# Fitting an antibody to ribosome modulation factor

The site on bacterial ribosome modulation factor is mostly helical and mixes aromatic and aliphatic side chains with charged ones. A binder must cover the greasy patches without burying a charge that has no partner.

Target sequence: MSERTPVCTLEELGRLDEAEISEGYRDGNDGLPEPGGNRSESYWHGWRNGAVDGGYREKDEAQAEVARLWVARQREASS

Starting antibody Fv: VH: EVQLVESGGGLVQPGGSLRLSCAASGYTFSMSETHWVRQAPGKGLEWIGGIYPDDDVTIFSPKFKGRFTISADTSKNTAYLQMNSLRAEDTAVYYCARLSFILFIVYWGQGTLVTVSS VL: DIQMTQSPSSLSASVGDRVTITCRASSSDSSSYFHWYQQKPGKAPKLLIYSASILHSGVPSRFSGSRSGTDFTLTISSLQPEDFATYYCQQYYSILTFGQGTKVEIK

Computed backbone of the complex, before any changes:
């Protein structure tokens, strides 16, 4: 089984499934263990971020970069 | 555990100024948006604006741009709302709020009351 | 800018009633990141439902949420005394947006 590559661009983020992100977020935020290969990349992305918000993991560089890019885009859209 | 604690509320006269503080813990403050939302007595939730502390970039509701400013001090994990030229209609409970990046869930503080009255 | 129109503004209901509250987003939205909060007097809002339909941990199963296009619905299947509160919808598309609230009162 190959290891997952974290999302680090807005284009990569935009290709993920929002419903699966949300489900993963719930499970990560509730402290469930890292998912195995039976869960999607979208679920894993959600799980990683939910675990950070729940205090179970630290934010990594890929999470920080995509959040920074997203915020920058939002501010341009609002100005 | 995400926690936000507002402070600095109180009674102030019309035309006065007040600075509210939002002390944050339980998350990476510099890498999360912090927003201010107010609620006048018996009224709904009203968004004021927000800041991304990592780069100090702010966004404001057009209603509040000019009178209110938002800042952050990442060394203290604290956001601030500076309110100037206060009016009676600014009387409200002021909440600070952390916005989750991935789902944009709002995590609320307990609120601090600002009363603008002669 | 995206606006959220929440209805009704208030309603009166009895314990055991089925209650339905609706939020409508002003534009087409591809995002399911739509959330419901419950607020009791003197307290900060509390998360009930996120991503339109996921119950927050500890929220009773009588609460449910759904989406149809730009319409988002919160349902309480059998109203309990502790459910008398004000309910808000929320999203963040370009700015942070809340519905105007729905006050649920005892009949």
């Amino acid at each position: 089984m190959s290891e997952r590559t974290p999302v680090c661009t807005l284009e990569e983020l935009g290709r993920l499934d929002e419903a699966e992100i949300s489900e993963g977020y719930r499970d990560g935020n509730d402290g469930l263990p890292e998912p195995g290969g039976n869960r999607s990349e979208s679920y894993w992305h959600g799980w990683r971020n939910g675990a950070v918000d729940g205090g179970y993991r630290e934010k990594d560089e890929a999470q920080a970069e995509v959040a920074r890019l997203w915020v920058a885009r939002q501010r341009e859209a609002s100005s | 555990e995400v926690q936000l604690v507002e402070s600095g509320g109180g009674l102030v006269q019309p035309g006065g100024s007040l600075r509210l503080s939002c002390a944050a813990s339980g998350y990476t403050f510099s890498m999360s948006e912090t927003h201010w939302v107010r609620q006048a007595p018996g009224k709904g939730l009203e968004w004021i604006g927000g800041i991304y502390p990592d780069d100090d970039v702010t966004i404001f509701s057009p209603k509040f741009k000019g009178r209110f400013t938002i800042s952050a001090d990442t060394s203290k994990n604290t956001a601030y709302l500076q309110m100037n030229s206060l009016r009676a209609e600014d009387t409200a409970v002021y909440y600070c709020a952390r916005l989750s990046f991935i789902l944009f869930i709002v995590y609320w503080g307990q609120g601090t009351l600002v009363t603008v009255s002669s | 800018d995206i606006q959220m129109t929440q209805s009704p503004s208030s309603l009166s209901a009895s314990v055991g009633d089925r209650v339905t509250i609706t939020c409508r987003a002003s534009s087409s939205d591809s995002s399911s990141y739509f959330h419901w909060y419950q607020q009791k007097p003197g307290k900060a809002p509390k998360l009930l439902i996120y991503s339109a339909s996921i119950l927050h941990s500890g929220v009773p199963s009588r609460f449910s949420g759904s989406r149809s296009g730009t319409d988002f619905t919160l349902t309480i299947s059998s109203l309990q005394p502790e459910d008398f509160a004000t309910y808000y919808c929320q999203q963040y598309y370009s700015i942070l947006t809340f519905g105007q609230g729905t006050k649920v009162e005892i009949k």

All structures and binding effects here come from computation, not experiment. Numbering is sequential along each chain. Binder residues carry VH or VL, and all others belong to the target. Each design is compared with the parent sequence, the best one so far.

## 1. An aromatic residue in CDR-H3

VH Phe101 packs against Val66, Ala67 and Trp70. Is VH Phe101Ile predicted to let the binder engage the target more strongly?

No, much less strongly. The isoleucine touches Lys59 instead, and the salt bridge from VH Asp54 to Arg68 disappears. A short, branched side chain probably cannot span the surface that the ring covers.

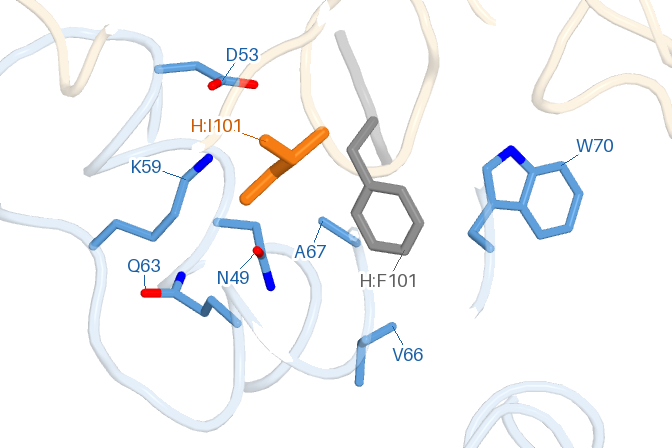
VH Phe101Ile near Lys59, Val66, Ala67 and Trp70, with the old side chain gray, the new one orange and target residues blue. Dashes in these pictures mark polar contacts in a single prediction; the description keeps to bonds found in a majority of the models.

## 2. Larger rings and a lysine

VH Thr58 grazes Arg75, VH Phe101 lies against Val66, Ala67 and Trp70, VL Tyr33 meets Glu18, and VL Ile95 has no steady contact. What's the predicted binding outcome of VH Thr58Trp and Phe101Trp with VL Tyr33Lys and Ile95Phe?

A large reduction. VH Trp101 keeps the old contacts and hydrogen-bonds to Asn49, while VL Phe95 reaches Ser78. But the binder shifts, taking VH Ile105 and VH Tyr107 off Tyr25. The added bulk may disturb the fit, though no one substitution can be blamed.

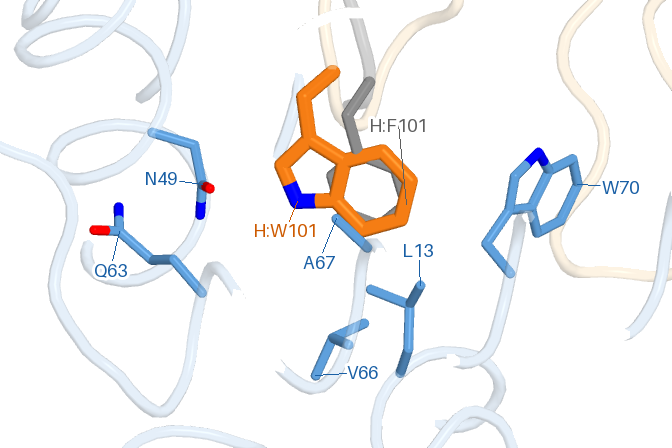
VH Phe101Trp beside Asn49, Val66, Ala67 and Trp70.

## 3. Across the heavy-chain loops

VH Glu33 touches Val71, VH Asp54 pairs with Arg68, VH Val57 meets Arg75, and VH Leu103 rests on Tyr25. Do VH Glu33Ala, Asp54Trp, Val57Ala and Leu103Thr make this binder stickier in the prediction?

No, far less sticky. The binder has no reliable placement, so its contacts cannot be read. Trimming packing side chains while removing a paired charge plausibly leaves too little to hold it.

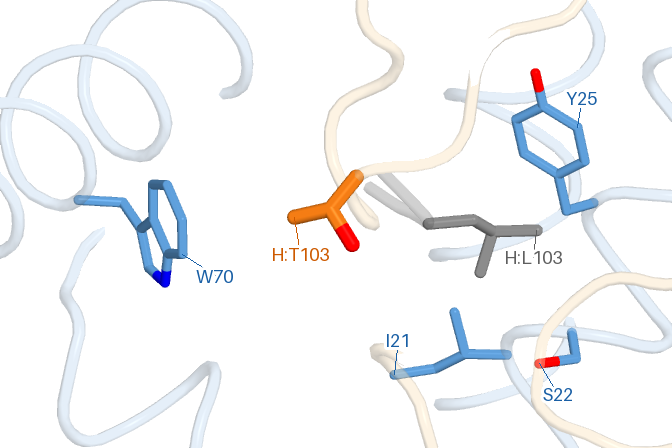
VH Leu103Thr, laid onto the parent's pose, with Ile21, Ser22, Tyr25 and Trp70.

## 4. Neighbors in CDR-H3, and two other loops

VH Ile102 nestles among Ile21, Tyr25, His45 and Asn49. VH Leu103 touches Tyr25, VL Tyr92 touches Trp70, and VH Asp55 lacks a steady partner. Are VH Asp55Tyr, Ile102Phe and Leu103Arg with VL Tyr92Phe expected to make a weaker binder?

Yes, weaker. In a shifted pose, VH Phe102 loses His45 and Asn49, VH Arg103 moves to Trp70, and VL Phe92 only brushes Gln74. VH Tyr55 reaches Arg68, but the VH Asp54 salt bridge breaks. The new contacts apparently do not repay those lost.

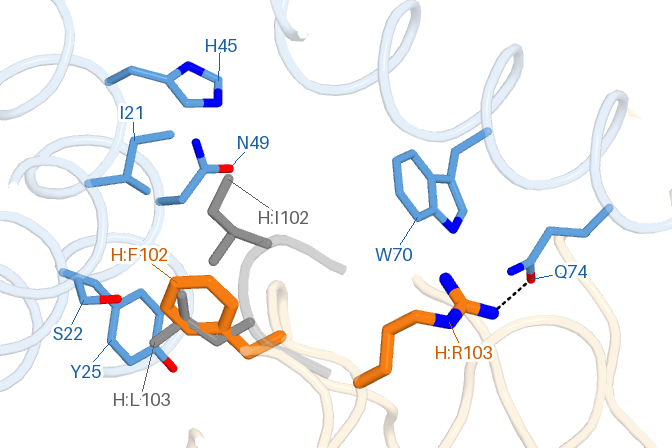
VH Ile102Phe and Leu103Arg among Ile21, Ser22, Tyr25, His45, Asn49 and Trp70.

## 5. An amide and an isomer

VH Ile59 skims Ser78, and VH Leu103 packs against Tyr25. Will VH Ile59Gln and Leu103Ile let the modelled binder engage more strongly?

No, less strongly. VH Ile103 still meets Tyr25, and VH Gln59 makes only glancing contacts. The binder moves, and VH Phe104 leaves Trp70. Branching nearer the backbone might reshape CDR-H3, but the glutamine could equally be responsible.

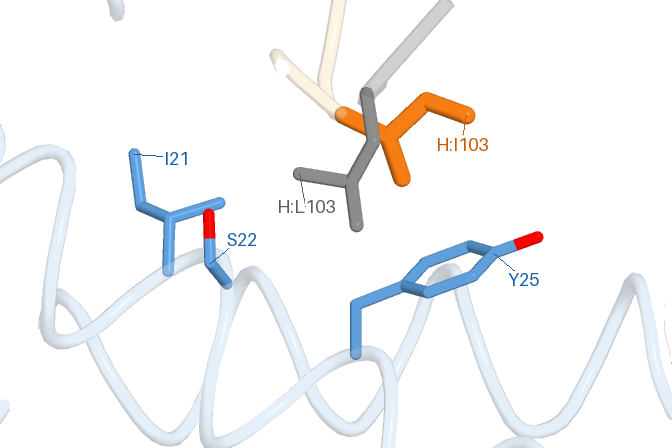
VH Leu103Ile beside Ile21, Ser22 and Tyr25.

## 6. Phenylalanine in each chain

VH Met31 packs against Lys59 and Ala64, and its backbone hydrogen-bonds to Lys59. VL Tyr92 leans on Trp70. What's the computed binding outcome of VH Met31Phe with VL Tyr92Phe?

A reduction. VL Phe92 stays on Trp70. VH Phe31 touches Lys59 and Gln63 but lacks the backbone bond, and the VH Asp54 salt bridge goes too. A rigid ring may sit awkwardly here, although the missing VL hydroxyl could also matter.

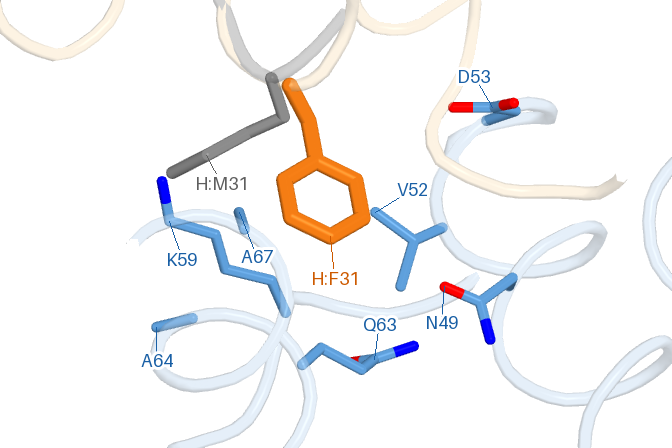
VH Met31Phe, with the old binder laid onto the new pose, near Lys59, Gln63 and Ala64.

## 7. A pair of leucines

VH Met31 contacts Lys59 and Ala64, while VH Phe104 packs against Trp70. Are VH Met31Leu and Phe104Leu predicted to make the binder stickier?

No, about equally sticky, so the parent sequence stays. VH Leu31 preserves both the packing and the backbone bond, as suits a similarly sized hydrophobic residue. VH Leu104 hardly reaches Trp70, suggesting that this ring contact is dispensable.

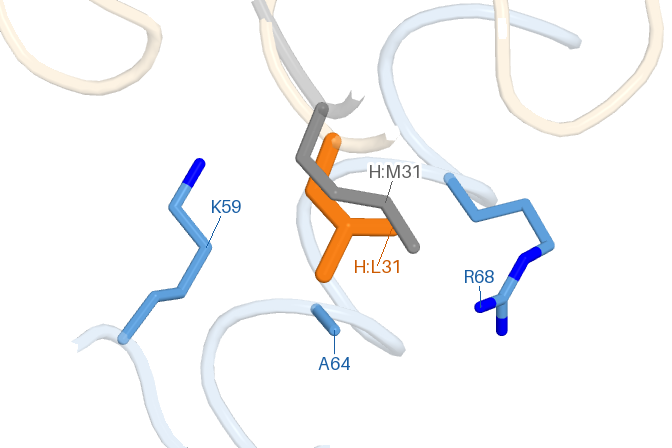
VH Met31Leu beside Lys59, Ala64 and Arg68.

## 8. An acid and an indole

Again VH Met31 starts against Lys59 and Ala64, and VH Phe104 against Trp70. Do VH Met31Glu and Phe104Trp make a weaker binder in the model?

Yes, far weaker. No trustworthy binding arrangement emerges. Glutamate might seem a match for Lys59, but burying a carboxylate is costly, and tryptophan may crowd CDR-H3. The two effects cannot be separated.

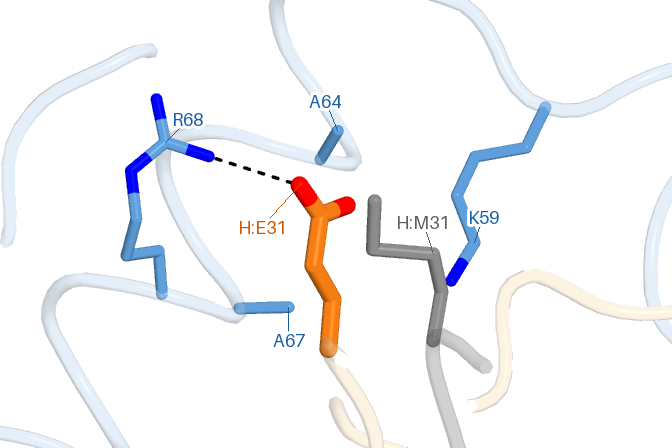
VH Met31Glu with Lys59, Ala64, Ala67 and Arg68.

## 9. Ring size in CDR-L3

VL Tyr92 packs against Trp70. Is VL Tyr92Trp alone expected to let the binder engage more strongly?

No, much less strongly. The new ring still touches Trp70, but the binder adopts a different pose altogether. The larger indole probably does not fit the original arrangement.

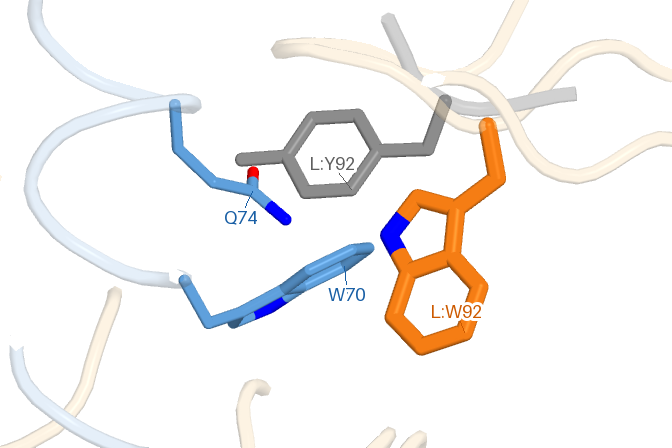
VL Tyr92Trp, with the old binder laid onto the new pose, beside Trp70 and Gln74.

## 10. A charge in CDR-H2

VH Asp55 makes no steady contact with the target. What's the predicted binding outcome of VH Asp55Gln?

A reduction. Both the glutamine and VH Val57 gain contact with Val71, so the contacts do not explain the result. The longer side chain may cost more to accommodate than its packing returns.

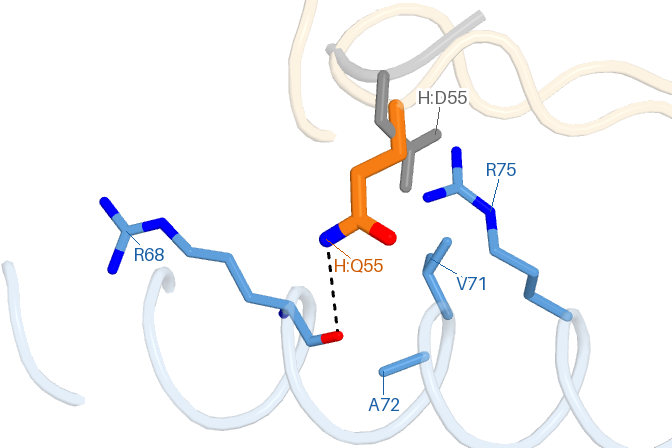
VH Asp55Gln near Arg68, Val71, Ala72 and Arg75.

## 11. A serine in CDR-L1

VL Ser30 just brushes Glu18. Does VL Ser30Val make the modelled binder stickier?

No, far less sticky. The valine finds no steady partner, and the binder shifts, losing contacts with Ile21 and Tyr25 through CDR-H3. A branched, greasy residue may suit neither this loop's shape nor the nearby acid.

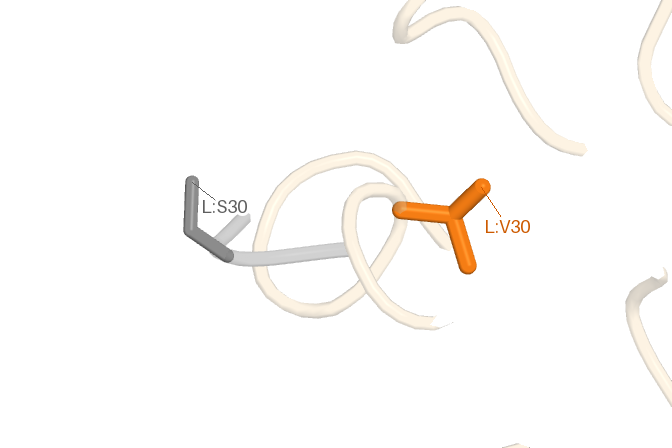
VL Ser30Val, with the old binder laid onto the new pose and no target residue close enough to draw.

## 12. Moving a tyrosine

VH Ile102 sits among Ile21, Tyr25, His45 and Asn49, and VL Tyr92 against Trp70. Are VH Ile102Tyr and VL Tyr92Asn predicted to make a weaker binder?

Yes, far weaker. VH Tyr102 keeps the old contacts, reaches Leu13 and hydrogen-bonds to His45. However, VL Asn92 loses Trp70, and the VH Asp54 salt bridge breaks. Uncovering Trp70 may outweigh the gains, or the new ring may crowd its site.

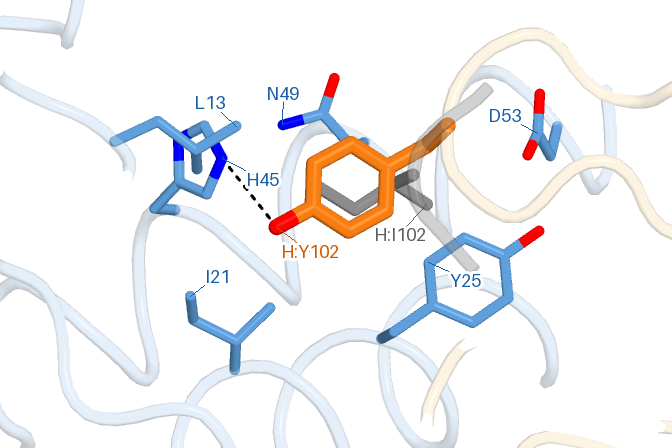
VH Ile102Tyr among Leu13, Ile21, Tyr25, His45 and Asn49.

## 13. Redistributing bulk

VH Glu33 touches Val71, VH Phe101 covers Val66, Ala67 and Trp70, VH Leu103 meets Tyr25, and VL Ile95 has no steady partner. Will VH Glu33Met, Phe101Gly and Leu103Phe with VL Ile95Val give stronger computed engagement?

No, much weaker engagement. VH Met33 stays on Val71 and VH Phe103 finds Leu13 and Trp70, but VH Gly101 and VL Val95 scarcely touch anything, and the pose shifts. Glycine likely leaves a gap and loosens the loop, though it is not tested alone.

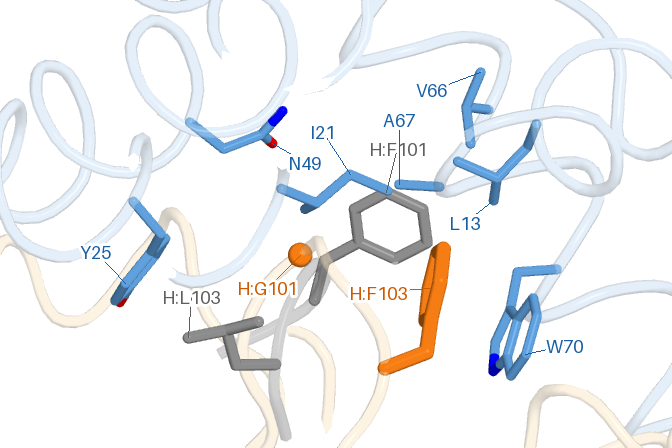
VH Phe101Gly and Leu103Phe with Leu13, Tyr25, Val66, Ala67 and Trp70.

## 14. Basic residues in the light chain

VH Phe104 touches Trp70, and the framework residue VL Tyr50 packs against Tyr25 and Arg26. The VL Tyr93 backbone bonds to Gln74, while VL Ser94 skims Gln74 and Ser78. What's the expected binding outcome of VH Phe104Leu with VL Tyr50Lys, Tyr93His and Ser94Arg?

A large reduction. The binder sits differently, with VL Lys50 forming a salt bridge to Glu18, while VL His93 and VL Arg94 barely engage. Since VH Phe104Leu is tolerated in design 7, the VL substitutions are the likelier cause.

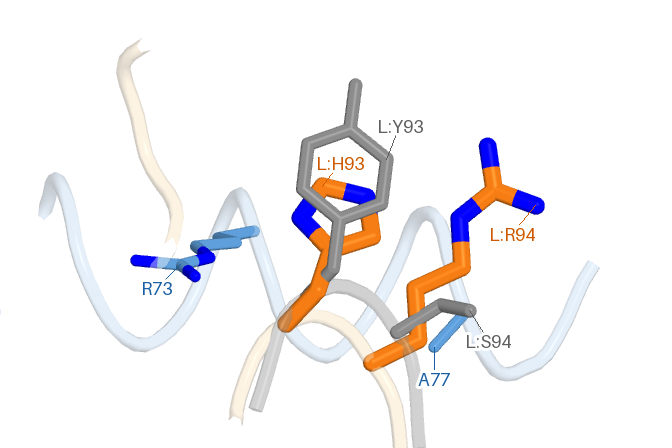
VL Ser94Arg and Tyr93His, with the old binder laid onto the new pose, near Arg73 and Ala77.

## 15. An aspartate and a valine

VH Thr58 grazes Arg75, and VH Tyr107 hydrogen-bonds to Tyr25. Are VH Thr58Asp and Tyr107Val predicted to make the binder stickier?

Yes, stickier, and this design becomes the parent sequence. VH Asp58 forms a salt bridge and a backbone hydrogen bond with Arg75, and its CDR-H2 neighbors gain packing on Ala67, Arg68 and Val71. VH Val107 has no steady contact. Charge pairing is a plausible explanation, but the valine could help indirectly.

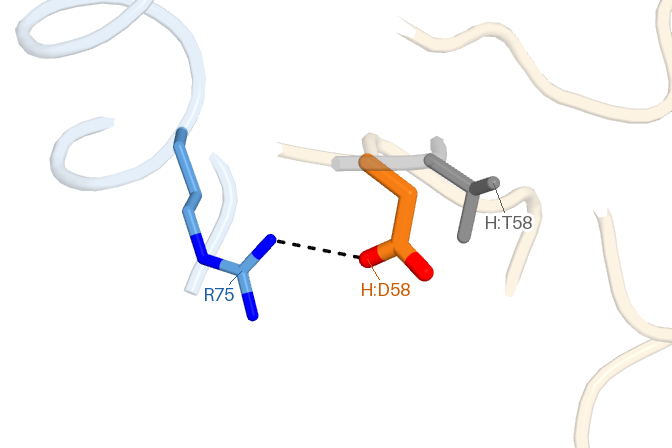
VH Thr58Asp beside Arg75.

## 16. Substitutions in four loops

VH Asp55 now touches Arg68, and VH Phe101 still covers Val66, Ala67 and Trp70. VL Ser30 lacks a steady contact, and VL Ile54 meets Ser22 and Arg26. Do VH Asp55Gln and Phe101Met with VL Ser30Lys and Ile54Thr make a weaker binder in the prediction?

No, a stronger one, and all four carry forward. VH Met101 packs against Asn49, Val52, Asp53, Lys59 and Gln63, and its backbone bonds to Asp53. VH Leu103 and VH Phe104 trade partners, taking Trp70 and Tyr25 respectively. VH Gln55 stays on Arg68, VL Lys30 brushes Glu18, and VL Thr54 keeps Ser22.

Flexible methionine may fit where branched isoleucine does not, though its effect is not isolated. VH Asp55Gln is unfavorable alone in design 10, so it may simply be riding along.

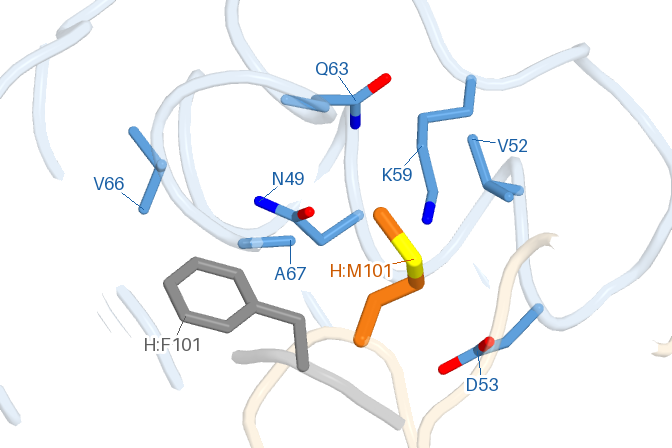
VH Phe101Met among Asn49, Val52, Asp53, Lys59, Gln63, Val66 and Ala67.

## 17. Side-chain length in CDR-H2

VH Gln55 packs against Arg68. Is VH Gln55Ala expected to let the binder engage more strongly?

Yes, more strongly, and the substitution is kept. Alanine still touches Arg68, and VH Ile59 gains Val71, although the VH Phe60 backbone loses a bond to Ser78. A methyl group probably supplies the useful contact without a long polar side chain to accommodate.

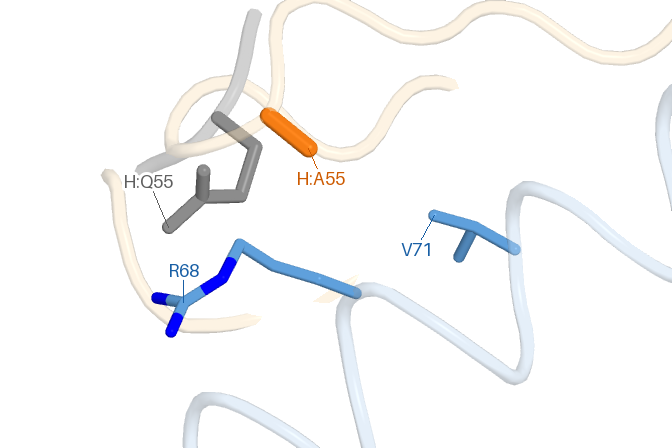
VH Gln55Ala beside Arg68 and Val71.

## What this target wants

Design 17 is the best overall, with far better predicted binding than the start and a confidently modelled interface. It carries VH Asp55Ala, Thr58Asp, Phe101Met and Tyr107Val, plus VL Ser30Lys and Ile54Thr.

Final sequence: VH: EVQLVESGGGLVQPGGSLRLSCAASGYTFSMSETHWVRQAPGKGLEWIGGIYPDADVDIFSPKFKGRFTISADTSKNTAYLQMNSLRAEDTAVYYCARLSMILFIVVWGQGTLVTVSS VL: DIQMTQSPSSLSASVGDRVTITCRASSSDKSSYFHWYQQKPGKAPKLLIYSASTLHSGVPSRFSGSRSGTDFTLTISSLQPEDFATYYCQQYYSILTFGQGTKVEIK

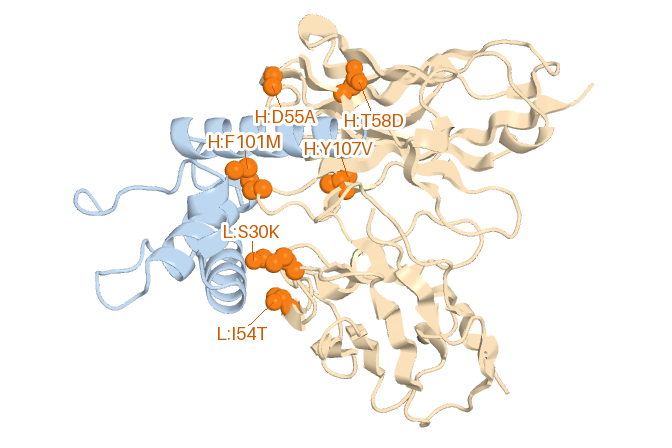
The whole final complex, with the target pale blue, the binder pale orange and side chains that differ from the start as orange spheres.

The predictions favor a hydrophobic CDR-H3, with flexible VH Met101 between Asn49 and Gln63, VH Ile102 and VH Phe104 on Tyr25, and VH Leu103 on Trp70. Tyrosines help cover those rings: VL Tyr50 on Tyr25, and VL Tyr33 and VL Tyr92 on Trp70. CDR-H2 follows the helix from Ala67 to Arg75, with small VH Ala55 and aliphatic VH Val57 and VH Ile59.

Polar contacts surround this packing. VH Arg98 pairs with Asp53, the backbone of methionine or leucine at VH 31 bonds to Lys59, and a polar CDR-L1 faces Glu18. VH Asp58 is retained, though its salt bridge to Arg75 is not evident in the final interface.

The clearest things to avoid, each unfavorable on its own in the starting background, are isoleucine at VH 101, glutamine at VH 55, valine at VL 30 and tryptophan at VL 92. Combinations that introduce new aromatic side chains also fare poorly in the predictions, even when those rings add contacts.